The target was the ribosomal protein S18 acetylase RimI-like enzyme from Nocardia ignorata.

Target sequence: MVAQTPEAVVIDIVSQLDEETLIALADLLPQLSTTAETLTREVLEAVIDSPSTRLLTARLGGTIVGALTLVMYTIPTGLRARIEDVVVDQAARGHGIGRDLTNAALAIAKDHGARTVDLTSTPKRSAANQLYQRLGFAPRESTTYRLTL

Starting minibinder sequence: QERVYPLPDGRRIVATYEPDPDRDRYRFRFVPPGAPLDDDSDGATYQLNGPFASPARGFDVLLTFAERLAQ

All structures and changes in binding reported here were computed, not measured.

The first mutant changed binder Asn49 to Asp and Gly50 to Lys. Asn49, on strand 4, had formed backbone hydrogen bonds with target Ile11 and Ile13 and also bonded to Asp12; loop residue Gly50 had grazed Ile13. The result was a far looser predicted binder than the starting design, which remained the current lead. Lys50 rested against target Ile13, but Asp49 lost the bonds to Ile13 and Asp12, probably because the neighboring carboxylates repelled each other.

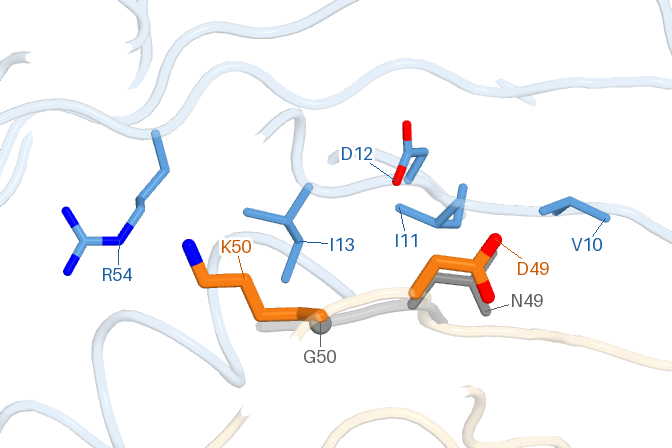
Asn49 to Asp and Gly50 to Lys, with old side chains gray, new ones orange, and target Val10, Ile11, Asp12 and Ile13 blue. In every panel, a dashed line is a polar contact in that particular model; the text follows the consensus of the predictions, so the two can differ.

Tyr46 to Phe was paired with Arg57 to Phe. Tyr46, on strand 4, had only brushed the target, while Arg57, on helix 1, had formed a salt bridge with target Asp111. The predicted interaction was essentially unaffected, and neither replacement was kept. Phe57 lay against target Asp111 and His112, and new hydrogen bonds from binder Val61 and Thr64 to Asp111 may have offset the lost bridge.

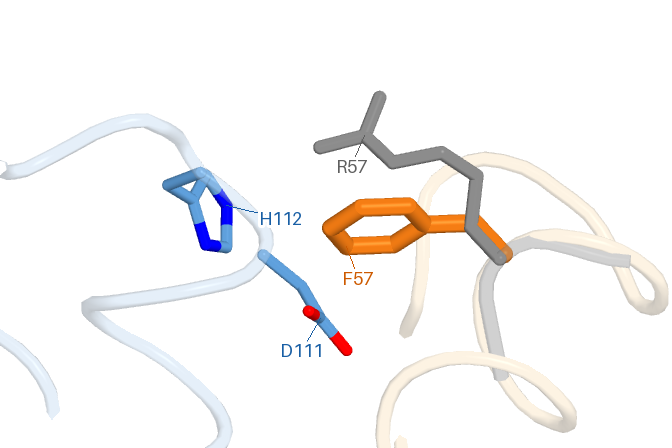
Arg57 to Phe, with target Asp111 and His112.

Asp22 to Met altered a loop residue that had skimmed target Ser15, and Arg57 to Ile again removed the bridge to target Asp111. Predicted affinity stayed near that of the current lead, which was retained. Met22 grazed target Ser15 and Gln16, and Ile57 scarcely reached Asp111, suggesting that the bridge was dispensable.

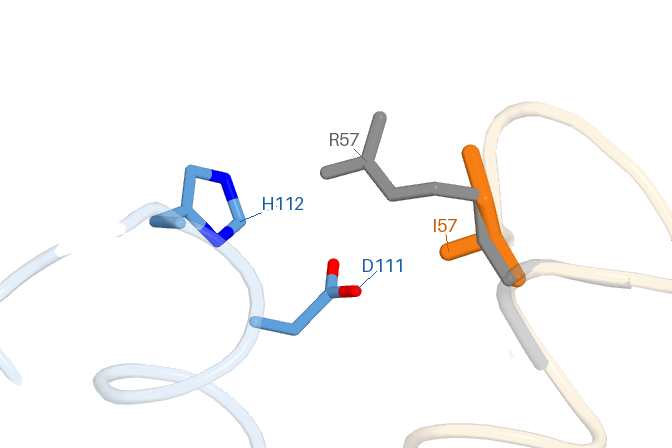
Arg57 to Ile, with target Asp111 and His112.

Leu48 to Trp and Val61 to Ile enlarged two hydrophobic side chains. Leu48, on strand 4, had contacted target Ile11, and Val61, on helix 1, had sat against target Ala107, Ile108 and Asp111. Predicted binding was down. Ile61 kept those partners and Trp48 added target Ile13, Ala104 and Ile108, but binder Phe65 lost Ile11, possibly through crowding.

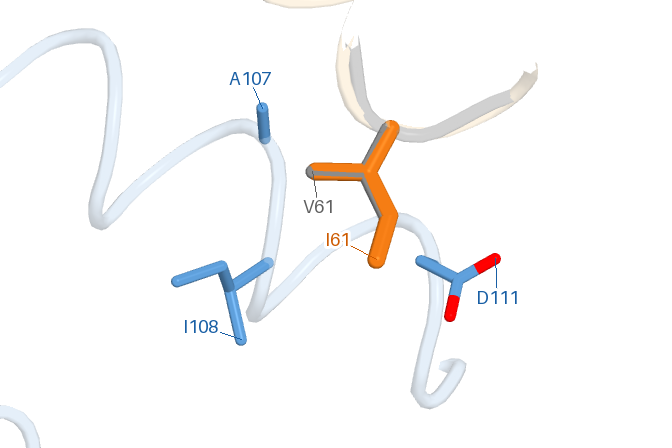
Val61 to Ile, with target Ala107, Ile108 and Asp111.

Phe52 to Leu came with Arg68 to Phe. Loop residue Phe52 had leaned on target Ile13; Arg68, on helix 1, had contacted target Leu106 and hydrogen-bonded to Asn103 and the Leu135 backbone. Modelled recognition of the target was far poorer. Leu52 still met Ile13, while Phe68 lay across target Asn103, Leu106 and Ala107 without hydrogen bonds. The smaller leucine may have covered Ile13 less well, but the two effects could not be separated.

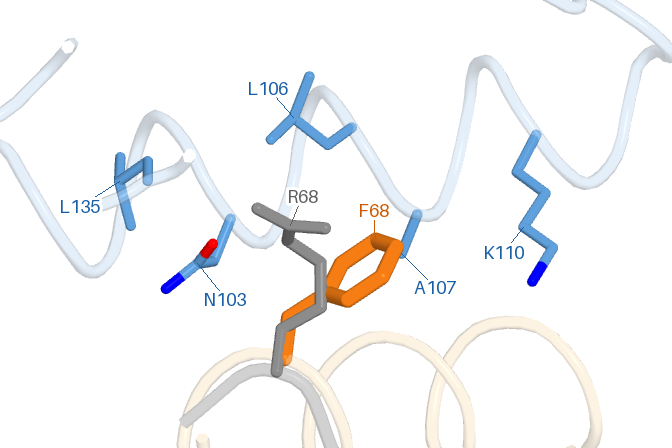
Arg68 to Phe, with target Asn103, Leu106, Ala107 and Leu135.

Thr64 to Gln and Arg68 to His both lay on helix 1, where Thr64 had touched target Ala107 and Arg68 had reached Asn103, Leu106 and Leu135. This mutant was predicted to bind much more loosely than the current lead. Gln64 added target Lys110, but His68 kept only a contact with Asn103, without hydrogen bonding. Reduced coverage of the target helix was a plausible cause.

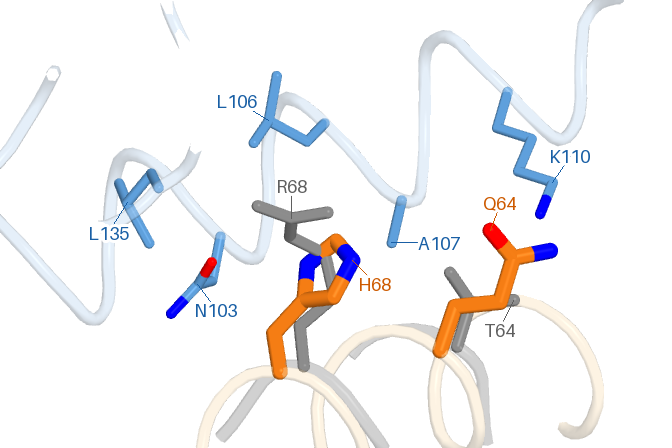
Arg68 to His and Thr64 to Gln, with target Asn103, Leu106, Ala107 and Lys110.

Arg23 to Phe was combined with Leu69 to Tyr. Loop residue Arg23 had formed a salt bridge with target Asp12, and Leu69, on helix 1, had contacted target Arg99 and Asn103. The computed interaction suffered. Tyr69 added a hydrogen bond to target Asp100, but Phe23 found no stable partner and binder Phe65 lost target Ile11 and Asp100. These losses apparently outweighed the new bond.

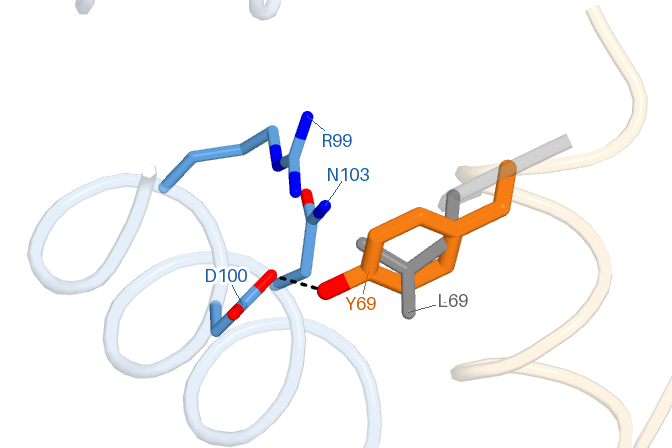
Leu69 to Tyr, with target Arg99, Asp100 and Asn103.

Gln47 to Glu was tested with Arg68 to Phe. Gln47, on strand 4, had touched target Val10 and paired its backbone with Val9 and Ile11; Arg68 had bonded to target Asn103 and Leu135. Predicted affinity improved, and this mutant became the current lead. Glu47 preserved the strand contacts, Phe68 covered target Asn103, Leu106 and Ala107, and binder Tyr46 and Leu48 settled against target Val9 and Ala104, respectively. Better nonpolar packing may have helped, although neither replacement was isolated. The earlier decline with Phe68 therefore probably owed more to Leu52.

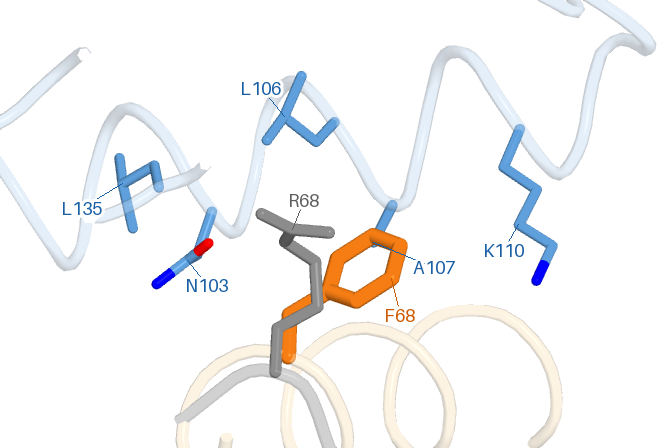
Arg68 to Phe, with target Asn103, Leu106, Ala107 and Lys110.

Glu47 to Ile and Val61 to Ala changed residues that had contacted target Val10 and the target helix around Ala107 and Ile108, respectively. Predicted binding was sharply down from the current lead. Ile47 maintained the strand contacts, but Ala61 made only a backbone hydrogen bond to target Asp111. Alanine was probably too small to fill the space left by valine.

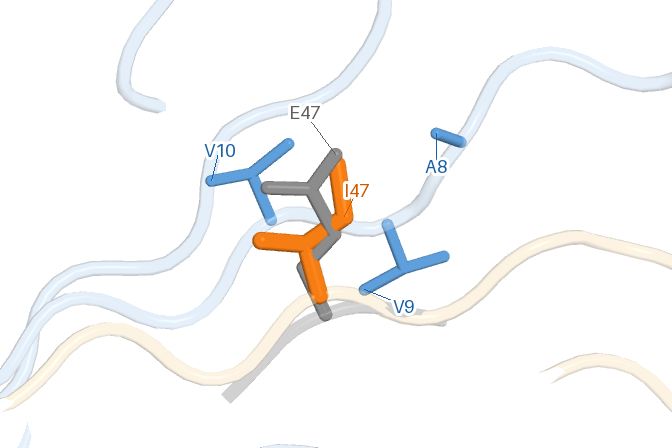
Glu47 to Ile, with target Ala8, Val9 and Val10.

Leu48 to Trp was next paired with Phe68 to His. Leu48 had touched target Ile11 and Ala104, and Phe68 had spanned Asn103, Leu106 and Ala107. In this mutant, predicted recognition was much poorer. Trp48 reached target Ile108, but binder Phe65 again lost Ile11, and His68 gave up Ala107. Both crowding by tryptophan and the smaller, more polar histidine ring may have contributed.

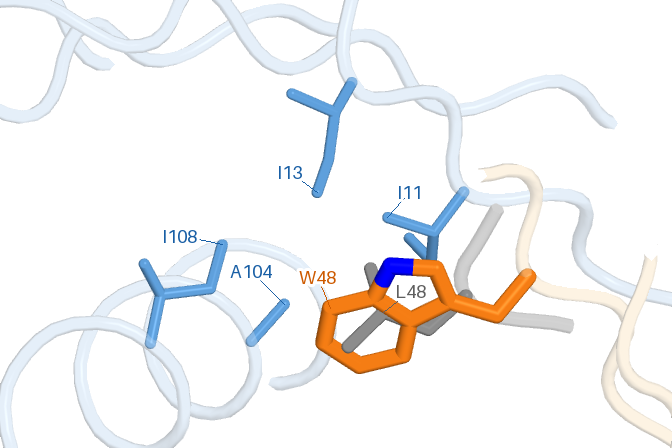
Leu48 to Trp, with target Ile11, Ile13, Ala104 and Ile108.

Asn49 to Tyr and Val61 to Tyr replaced a hydrogen-bond partner of target Asp12 and a residue nestled against target Ala107, Ile108 and Asp111. The resulting binder was predicted to be far looser than the current lead. Tyr49 kept the backbone pairing but lost the Asp12 bond. Tyr61 extended to target Ile13 and Ala104, perhaps displacing binder Leu48 and Phe65, which lost Ala104 and Ile11, respectively.

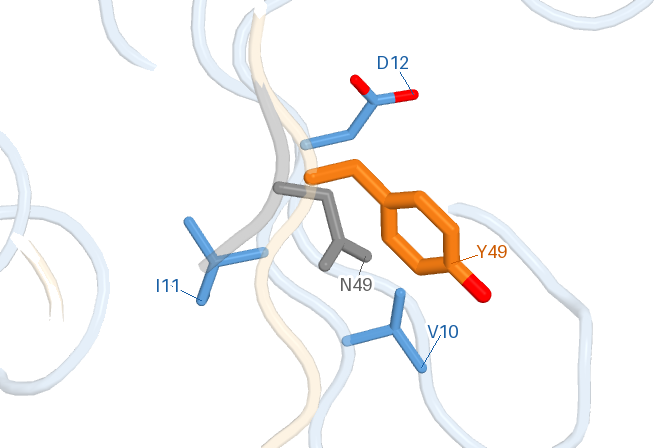
Asn49 to Tyr, with target Val10, Ile11 and Asp12.

Tyr5 to Leu came with Ala44 to Lys. Tyr5, on strand 1, had made no lasting target contact, and loop residue Ala44 had grazed target Pro6. The predicted interaction benefited, and both replacements joined the current lead. Leu5 remained off the interface, while Lys44 only brushed target Pro6, Glu7 and Val9. Attraction to Glu7 was conceivable, but the contacts did not explain the gain.

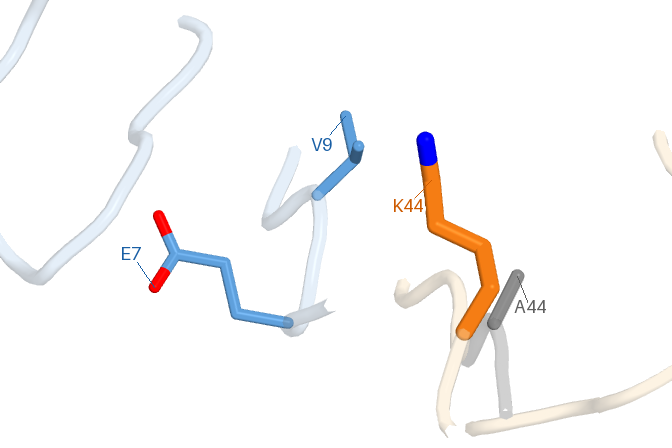
Ala44 to Lys, with target Glu7 and Val9.

Leu63 to Arg and Thr64 to Ala changed neighbors on helix 1, of which only Thr64 had steadily touched the target, at Ala107. Predicted affinity diminished relative to the current lead. Ala64 kept that contact and Arg63 gained none. Binder Glu67 formed a salt bridge with target Lys110, but binder Asp60 approached the like-charged target Asp111, and binder Thr45 lost its backbone bond to target Val9. A shift in the binder's seating may have been responsible.

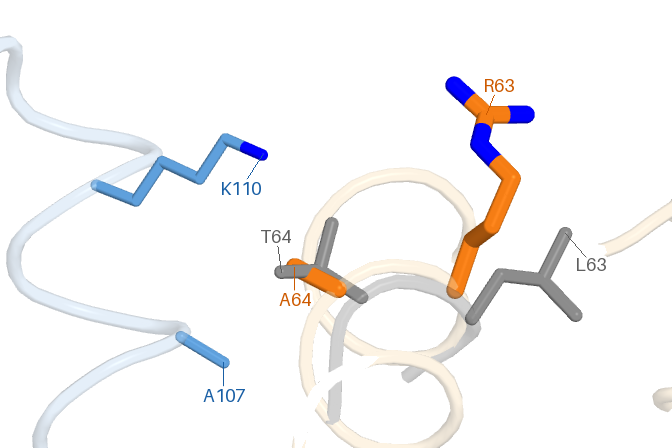
Thr64 to Ala and Leu63 to Arg, with target Ala107 and Lys110.

Asp20 to Glu and Pro32 to Leu altered loop residues that had lacked stable target contacts. Predicted binding was roughly flat, and the current lead stood. Leu32 stayed off the interface, and Glu20 came near the like-charged target Asp12. Binder Arg25 took over the Asp12 salt bridge from Arg23 and bonded to target Ser15 and the Ile13 backbone, possibly balancing the losses.

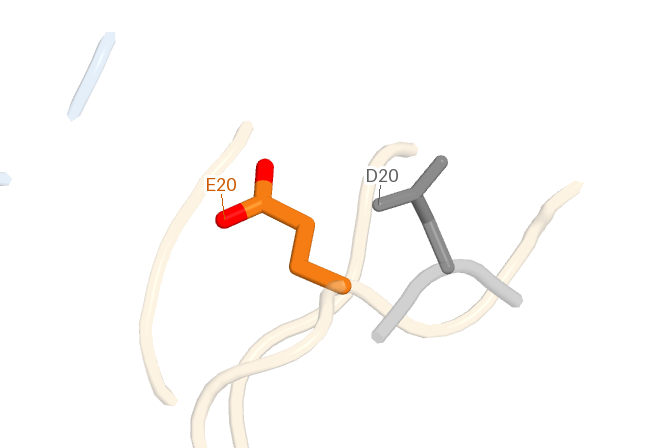
Asp20 to Glu, with no target residue close enough to be drawn.

Tyr46 to Leu and Val61 to Tyr changed residues that had rested on target Val9 and on target Ala107, Ile108 and Asp111, respectively. Computed recognition was far poorer than for the current lead. The mutant could not be placed reliably on the target, so no contacts were available to explain the result.

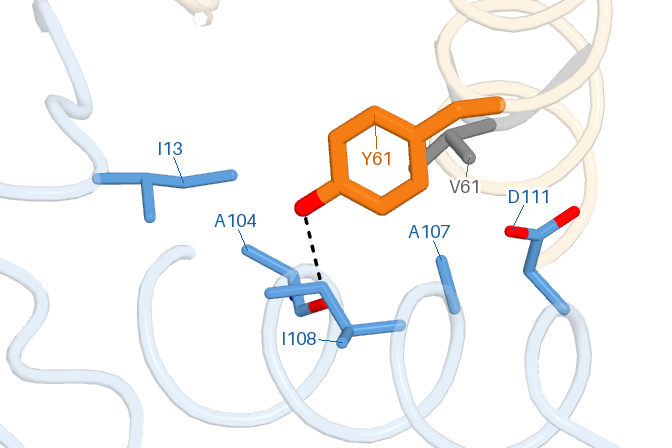
Val61 to Tyr, with target Ile13, Ala104, Ala107, Ile108 and Asp111.

Gly43 to Asp was combined with Val61 to Trp. Loop residue Gly43 had skimmed target Pro6 and Glu7, and Val61 had sat against the target helix. The mutant was predicted to bind far more loosely than the current lead. Asp43 grazed only Pro6, while Trp61 spread across target Ile11, Ile13, Ala104, Ala107 and Ile108. Binder Leu48 lost Ala104 and Arg57 lost its bridge to target Asp111, suggesting that the large ring disturbed its neighbors.

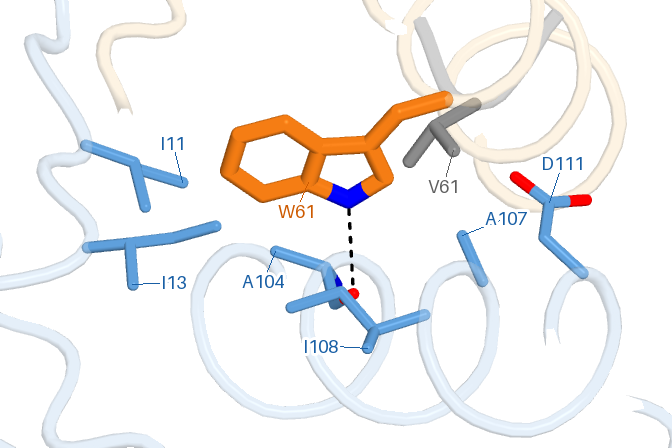
Val61 to Trp, with target Ile11, Ile13, Ala104, Ala107, Ile108 and Asp111.

The best design carried Tyr5 to Leu, Ala44 to Lys, Gln47 to Glu and Arg68 to Phe. It had a confidently modelled interface and was predicted to bind far better than the starting design.

Final sequence: QERVLPLPDGRRIVATYEPDPDRDRYRFRFVPPGAPLDDDSDGKTYELNGPFASPARGFDVLLTFAEFLAQ

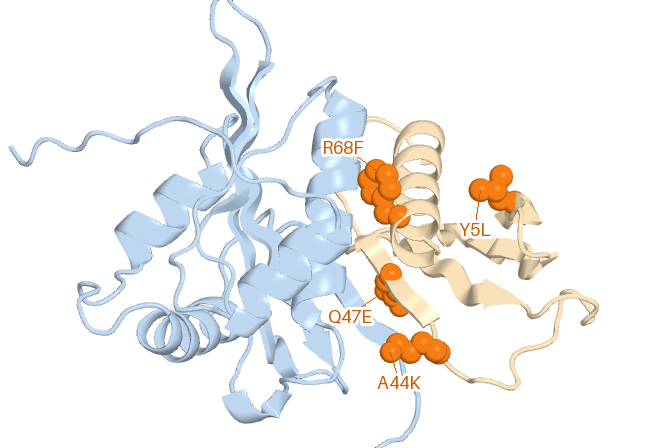
The final complex, with the target pale blue, the binder pale orange and side chains that differ from the start as orange spheres.

Overall, the predictions favored a binder that paired the backbone of residues 45, 47 and 49 with the target strand from Val9 to Ile13, and laid a largely nonpolar helix face, including Phe65 and Leu69, along the target helix from Arg99 to Asp111. Because replacements came in pairs, individual preferences remained inferences. On the binder, they pointed to a compact valine at 61, leucine rather than tryptophan at 48, a neutral hydrogen-bonding asparagine at 49, and phenylalanine at 52 and 68. An arginine within reach of target Asp12 appeared useful, whereas Arg57 appeared replaceable. The predictions disfavored an acid at 49, histidine at 68, and either shrinking or enlarging Val61, even when a bulkier side chain touched more of the target.